# Edits to an antibody Fv against 2DS25.1

The target was the computationally designed protein 2DS25.1.

Target sequence: DEEEIQKAIEELLRKGVSEEEAAIIIVQRFNVAVVVVVQDERQAKHISEYIRRYIPEADVILFANIVVIKVETHELRKRVWEAAQKAY

Starting Fv, each chain numbered sequentially: VH: EVQLVESGGGLVQPGGSLRLSCAASGFTISDYTIHWVRQAPGKGLEWVAGINTGDGDTYYADSVKGRFTISADTSKNTAYLQMNSLRAEDTAVYYCARSVPDNDTVFLYWGQGTLVTVSS VL: DIQMTQSPSSLSASVGDRVTITCRASQDISRGLAWYQQKPGKAPKLLISWIAVLLSGVPSRFSGSGSGTDFTLTISSLQPEDFATYYCQQLLSMYATFGQGTKVEIK

Predicted starting complex, target first:
Amino acid sequence: DEEEIQKAIEELLRKGVSEEEAAIIIVQRFNVAVVVVVQDERQAKHISEYIRRYIPEADVILFANIVVIKVETHELRKRVWEAAQKAY
Amino acid sequence: EVQLVESGGGLVQPGGSLRLSCAASGFTISDYTIHWVRQAPGKGLEWVAGINTGDGDTYYADSVKGRFTISADTSKNTAYLQMNSLRAEDTAVYYCARSVPDNDTVFLYWGQGTLVTVSS
Amino acid sequence: DIQMTQSPSSLSASVGDRVTITCRASQDISRGLAWYQQKPGKAPKLLISWIAVLLSGVPSRFSGSGSGTDFTLTISSLQPEDFATYYCQQLLSMYATFGQGTKVEIK
């Protein structure tokens, strides 16, 4: 659930967990397809827009400079990972 | 800024003892698992030991079990590796590394390493 | 025990080449694999974890793929600064297991 993931990120960052650490925790805890951590929010926004455009089946959660991408199938995971690498 | 700084390496004779320190800054070790990973000259990475500083659980590679003891002093924000009955094959650069909370296996932050040489 | 086998043990390539390094796990580890880069005299640096996390500061030419037992790290256009040794690591067990390493040399 988007709200659960966003709350989890907020809680982790509040506790002093770094963005990179939070990404690793989120991918394992929620078994999402991809988590991207970038240097600034504009880059995160660009990546989120790219994914939404090219893979409309994906659920994209944007939180500051962190992008979390969920999909329903393992085939879509592979496509999202490749797309995220390209947009990155 | 998260930093890990190892110290205490040096030259020691076989059968001797040495204590390594891993001083942490930029975070409080009480919330994390701290690991030691070593690398013999010209060789690959070998995990040695880990401590979950939250519950105190310790874990050791078979190659060091019974000879090495990992510990932490949260008041000094420092982890330690007590190495006893040292052998030539323990010669390596020893890195300390930190995992992420709730995930004890991924090594995101590493120190610079400290060299231990076990030689007659 | 989960054993990790890397291949090749070393390779030489030119700047601009596409480089592929493989890692095989002795049992199914799903996506539970990390890749590290280690330059001479330096500590390892995490590049990719869980074949799912992209970290700031890692160049986009590095990509990972795989699931189950067979995994690949690809450098799409090799740069002089990519001279390093690369290690895979399984992430399922507290008792970390690294591959033997792959040394990448620039011609």

All structures and changes in binding were computed, not measured.

Trial 1. VL L55F left predicted binding essentially unchanged. Like leucine, Phe55 lay against target Glu20 and made a backbone hydrogen bond to target Tyr88. The ring also reached target Ile24, but VL Ser56 lost its hydrogen bond to Glu20, so gains and losses may have cancelled. The starting design remained the baseline.

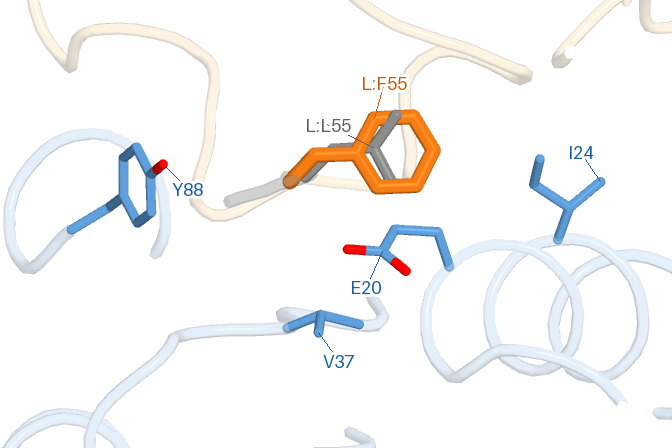
VL L55F near target Glu20, Ile24, Val37 and Tyr88, with the old side chain gray, the new one orange and the target blue. The close-ups each come from a single predicted structure, whose polar contacts are dashed; some don't hold up in repeat predictions, and the text doesn't count them.

Trial 2. With VH V100F and VL S49L together, predicted affinity fell. VH Val100, in CDR-H3, had touched target Glu21, Ile24 and Ile25, whereas phenylalanine kept only Ile25. The salt bridge from VH Asp102 to target Arg29 also disappeared. VL Leu49 packed against Ile24, which serine had only grazed. The ring may have displaced CDR-H3, though neither edit was tested alone.

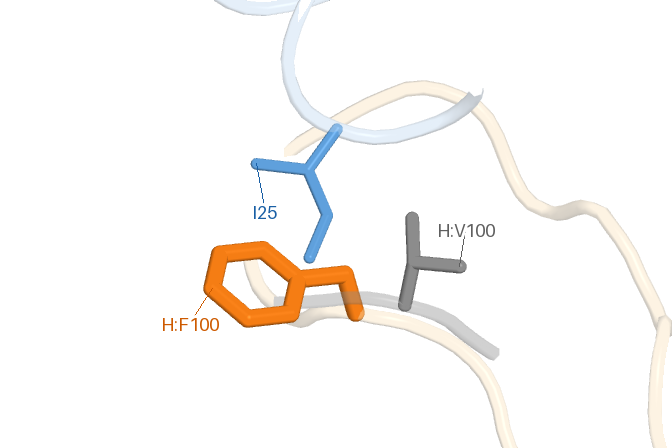
VH V100F beside target Ile25, with the old binder overlaid on the new pose.

Trial 3. VH L108D with VL L55R greatly reduced predicted binding. Both leucines had rested on target Glu20, and VH Leu108 also on Glu21. Aspartate beside two glutamates could be repelled, but the complex could not be modelled reliably, leaving the new contacts and each edit's share unknown.

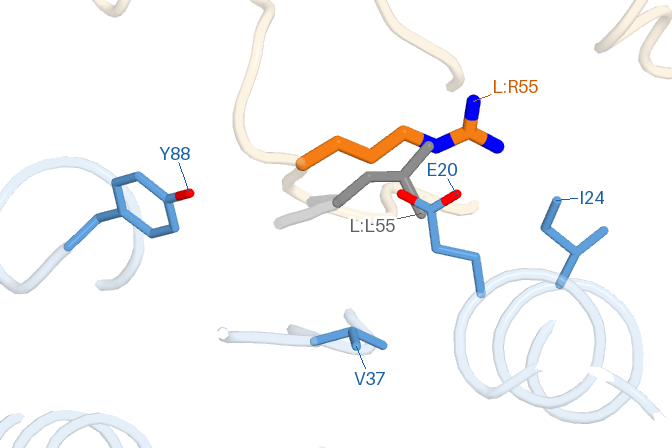
VL L55R with target Glu20, Ile24, Val37 and Tyr88.

Trial 4. VH N103S improved predicted binding and became the baseline. Serine kept the hydrogen bond that asparagine had made from CDR-H3 to target Gln28, and VL Ala52 gained contact with target Val27. The shorter side chain may have made the same bond with less crowding.

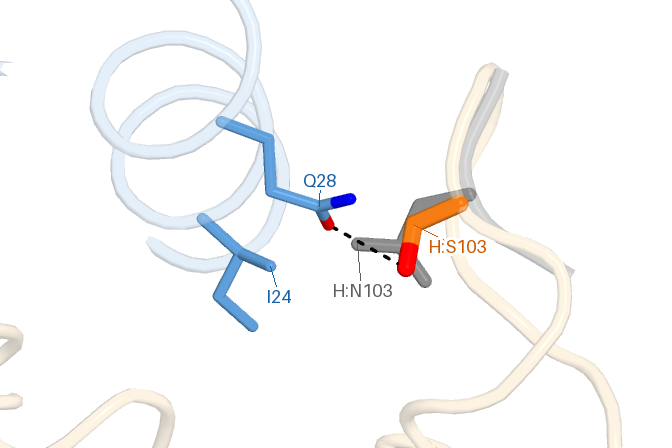
VH N103S beside target Ile24 and Gln28.

Trial 5. Predicted affinity fell sharply with VL A52P. Proline retained both of alanine's contacts in CDR-L2, packing against target Val27 and a backbone hydrogen bond with Val35 in a target strand. The contacts did not explain the loss, though the rigid ring may have strained the loop.

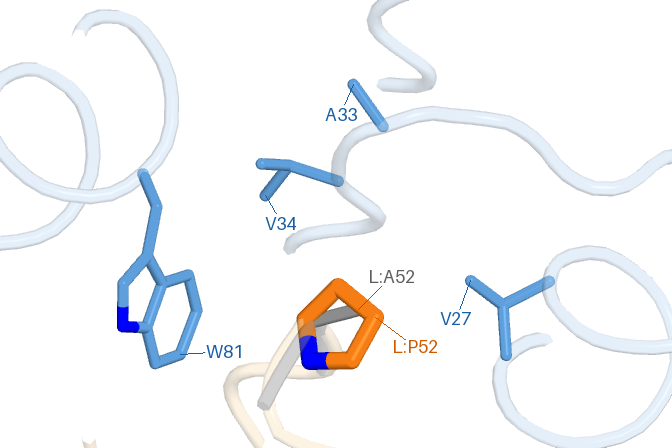
VL A52P among target Val27, Ala33, Val34 and Trp81.

Trial 6. VH V100I reduced predicted binding. Like phenylalanine in trial 2, isoleucine kept target Ile25 but lost Glu21 and Ile24. Again, VH Pro101 left Ile25 and VH Asp102 lost its salt bridge to target Arg29, and a few new contacts elsewhere did not compensate. The repeated pattern suggested little room for anything larger than valine against this helix.

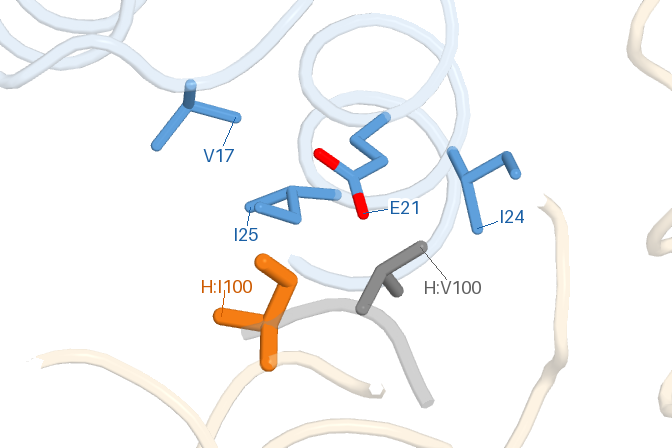
VH V100I with target Val17, Glu21, Ile24 and Ile25.

Trial 7. Combining VH S103P and VL W50L caused a large fall in predicted affinity. Proline lacked serine's hydrogen bond to target Gln28 and made no lasting target contact. VL Leu50 kept tryptophan's packing against target Val27 and Gln28 and added Ile24, while VH Val100 and Pro101 lost contacts on that helix. The missing bond or a distorted CDR-H3 could have been responsible, but the edits were not separated.

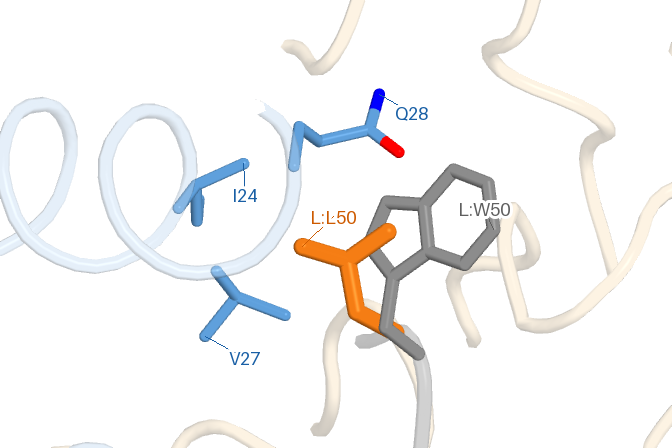
VL W50L beside target Ile24, Val27 and Gln28.

Trial 8. Predicted affinity rose with VH D102E and VL W50N, and both entered the baseline. The longer VH Glu102 preserved the salt bridge to target Arg29. VL Asn50 still touched target Val27 and formed a hydrogen bond to Gln28, against which tryptophan had only packed. VL Ser49 also settled against target Ile24. An amide is a natural partner for glutamine, but the gain could be credited only to the pair.

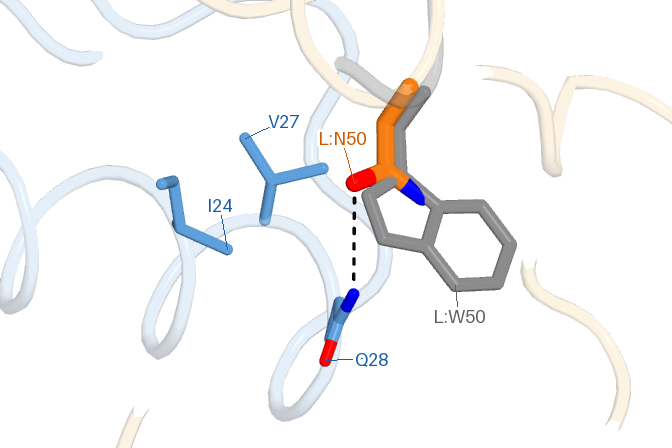
VL W50N beside target Ile24, Val27 and Gln28.

Trial 9. VL V53T strongly reduced predicted binding. Valine had sat in a hydrophobic patch formed by target Ala23, Ile24 and Val27, of which threonine kept only Ile24. Contacts around target Trp81 also shifted. The two side chains are similar in shape, so the likely cost was placing a hydroxyl against a nonpolar surface.

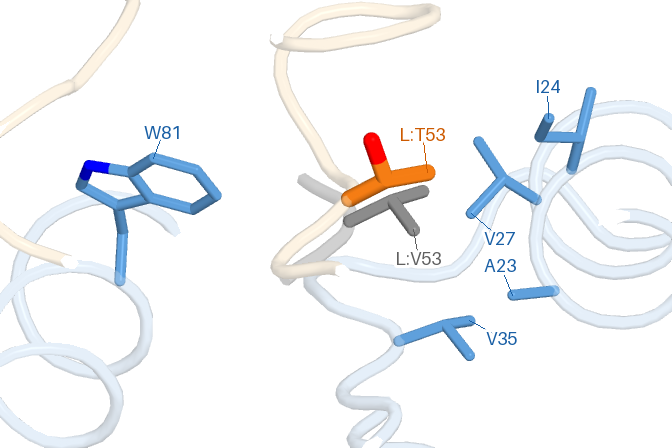
VL V53T among target Ala23, Ile24, Val27, Val35 and Trp81.

Trial 10. After VL I51R, predicted affinity fell steeply. Arginine lay against target Trp81, as isoleucine had, and no other contact changed to account for the result. A positive charge may have been costly to accommodate at this spot in CDR-L2.

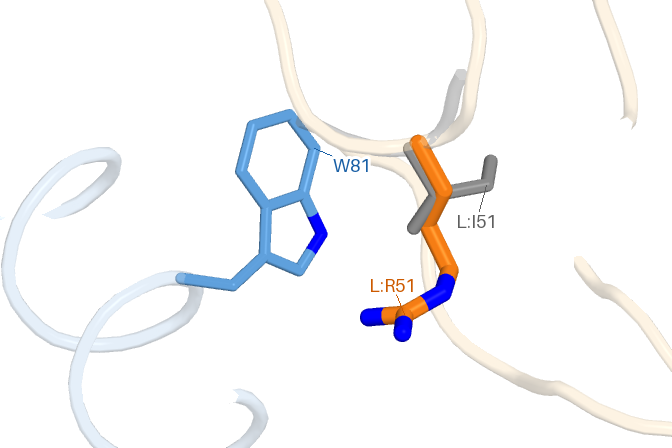
VL I51R next to target Trp81.

Trial 11. Predicted binding was much reduced by VL V53P. No dependable pose emerged, so the fate of valine's contacts with target Ala23, Ile24 and Val27 was unknown. Proline is nonpolar, but it restricts the backbone and may have bent CDR-L2 between the two residues that paired with target Val35.

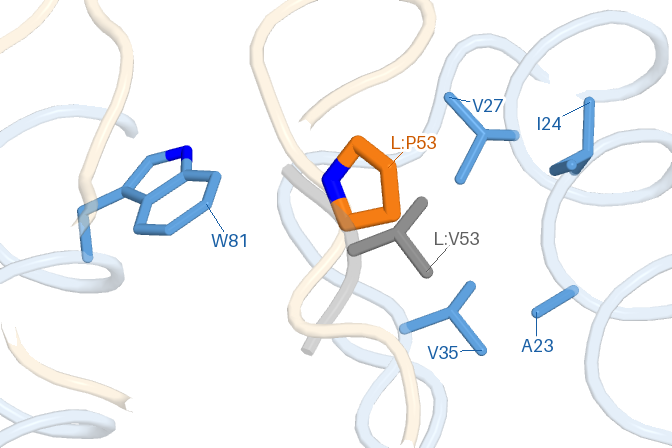
VL V53P with target Ala23, Ile24, Val27, Val35 and Trp81.

Trial 12. VL L55K lowered predicted affinity. Lysine kept leucine's packing against target Glu20 and its backbone hydrogen bond to target Tyr88, and even added a salt bridge to Glu20. That bridge may not have repaid the cost of stripping water from the charges. A preference for nonpolar side chains here would also fit trials 1 and 3.

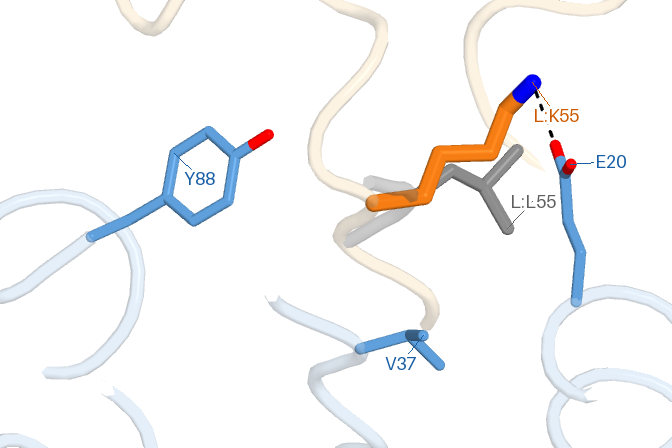
VL L55K near target Glu20, Val37 and Tyr88.

Trial 13. With VL I51M, predicted binding improved, and the edit joined the baseline. Methionine only brushed target Trp81, against which isoleucine had packed, so the contacts did not explain the gain. A flexible side chain that was uncharged, unlike arginine, may have let CDR-L2 sit more comfortably.

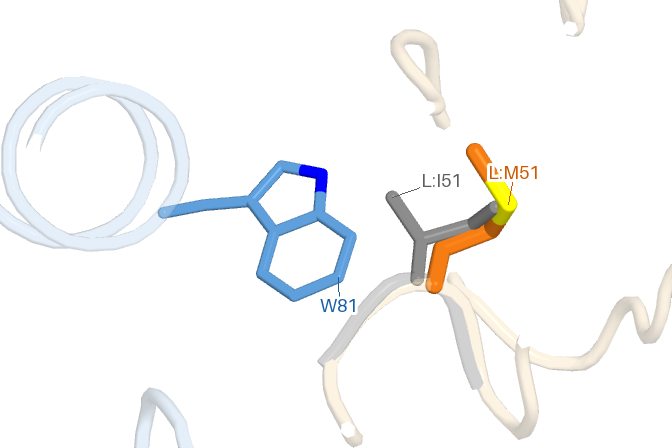
VL I51M next to target Trp81.

Trial 14. VL L54P brought a large drop in predicted affinity. Leucine had made backbone hydrogen bonds with target Val35 and Val37 and packed against Val36, Trp81, Ala84, Gln85 and Tyr88. Proline kept only the packing on Val36 and Trp81, and VL Ser56 also lost its backbone bond with Val37. Shorter and lacking a backbone NH, proline probably disrupted both the strand pairing and the fit against the adjacent helix.

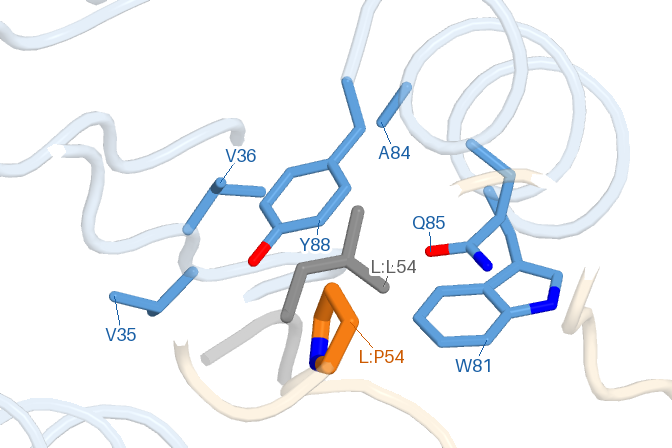
VL L54P among target Val35, Val36, Trp81, Ala84, Gln85 and Tyr88.

Trial 15. Predicted binding was about unchanged by VH P101H, which was not kept. Histidine exchanged proline's packing against target Glu21 and Ile25 for a backbone hydrogen bond to Glu21. VH Tyr109 and VL Val53 each lost a contact, so the trade appeared roughly even.

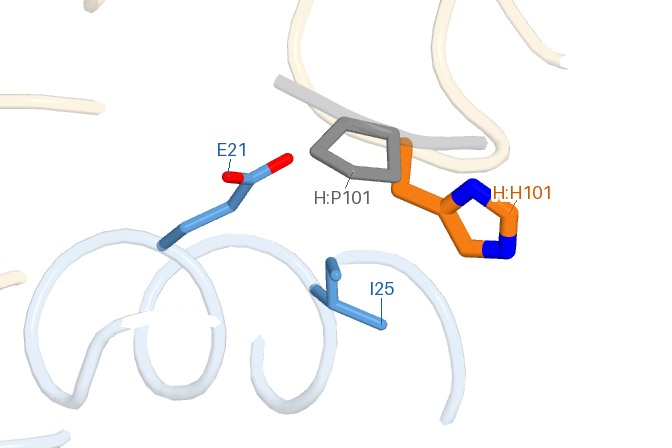
VH P101H beside target Glu21 and Ile25.

The best design was the baseline from trial 13, carrying VH D102E and N103S with VL W50N and I51M. Its interface was modelled with confidence, and its predicted binding was greatly improved over the start.

Final sequence: VH: EVQLVESGGGLVQPGGSLRLSCAASGFTISDYTIHWVRQAPGKGLEWVAGINTGDGDTYYADSVKGRFTISADTSKNTAYLQMNSLRAEDTAVYYCARSVPESDTVFLYWGQGTLVTVSS VL: DIQMTQSPSSLSASVGDRVTITCRASQDISRGLAWYQQKPGKAPKLLISNMAVLLSGVPSRFSGSGSGTDFTLTISSLQPEDFATYYCQQLLSMYATFGQGTKVEIK

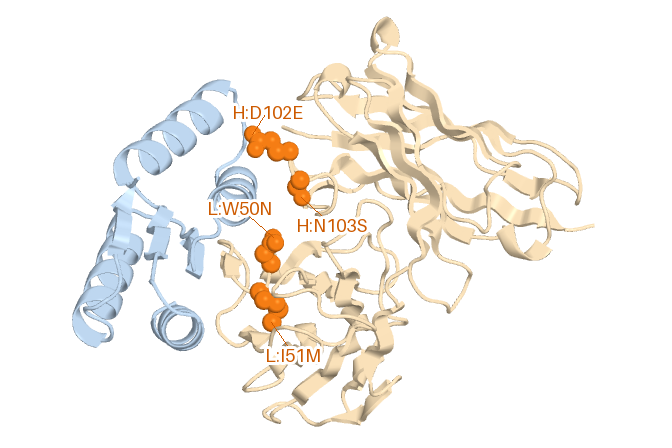
The final complex, with the target pale blue, the binder pale orange and side chains that differ from the start as orange spheres.

The predictions favored an interface built on CDR-L2, with VL Ala52, Leu54 and Ser56 pairing backbone to backbone with target Val35 and Val37. They favored leucine at VL 54 against target Val36, Trp81 and their neighbors, and valine at VL 53 on target Ala23, Ile24 and Val27. Methionine did best at VL 51, and either leucine or phenylalanine suited VL 55.

In CDR-H3, they favored valine at VH 100 against target Ile24 and Ile25, an acid at VH 102 for target Arg29, and serine at VH 103 for target Gln28. Asparagine at VL 50 also bonded to Gln28, though its benefit was seen only alongside VH Glu102. The predictions argued against proline at VL 52, 53 or 54, a polar group at VL 53, positive charge at VL 51 or 55, and extra bulk at VH 100.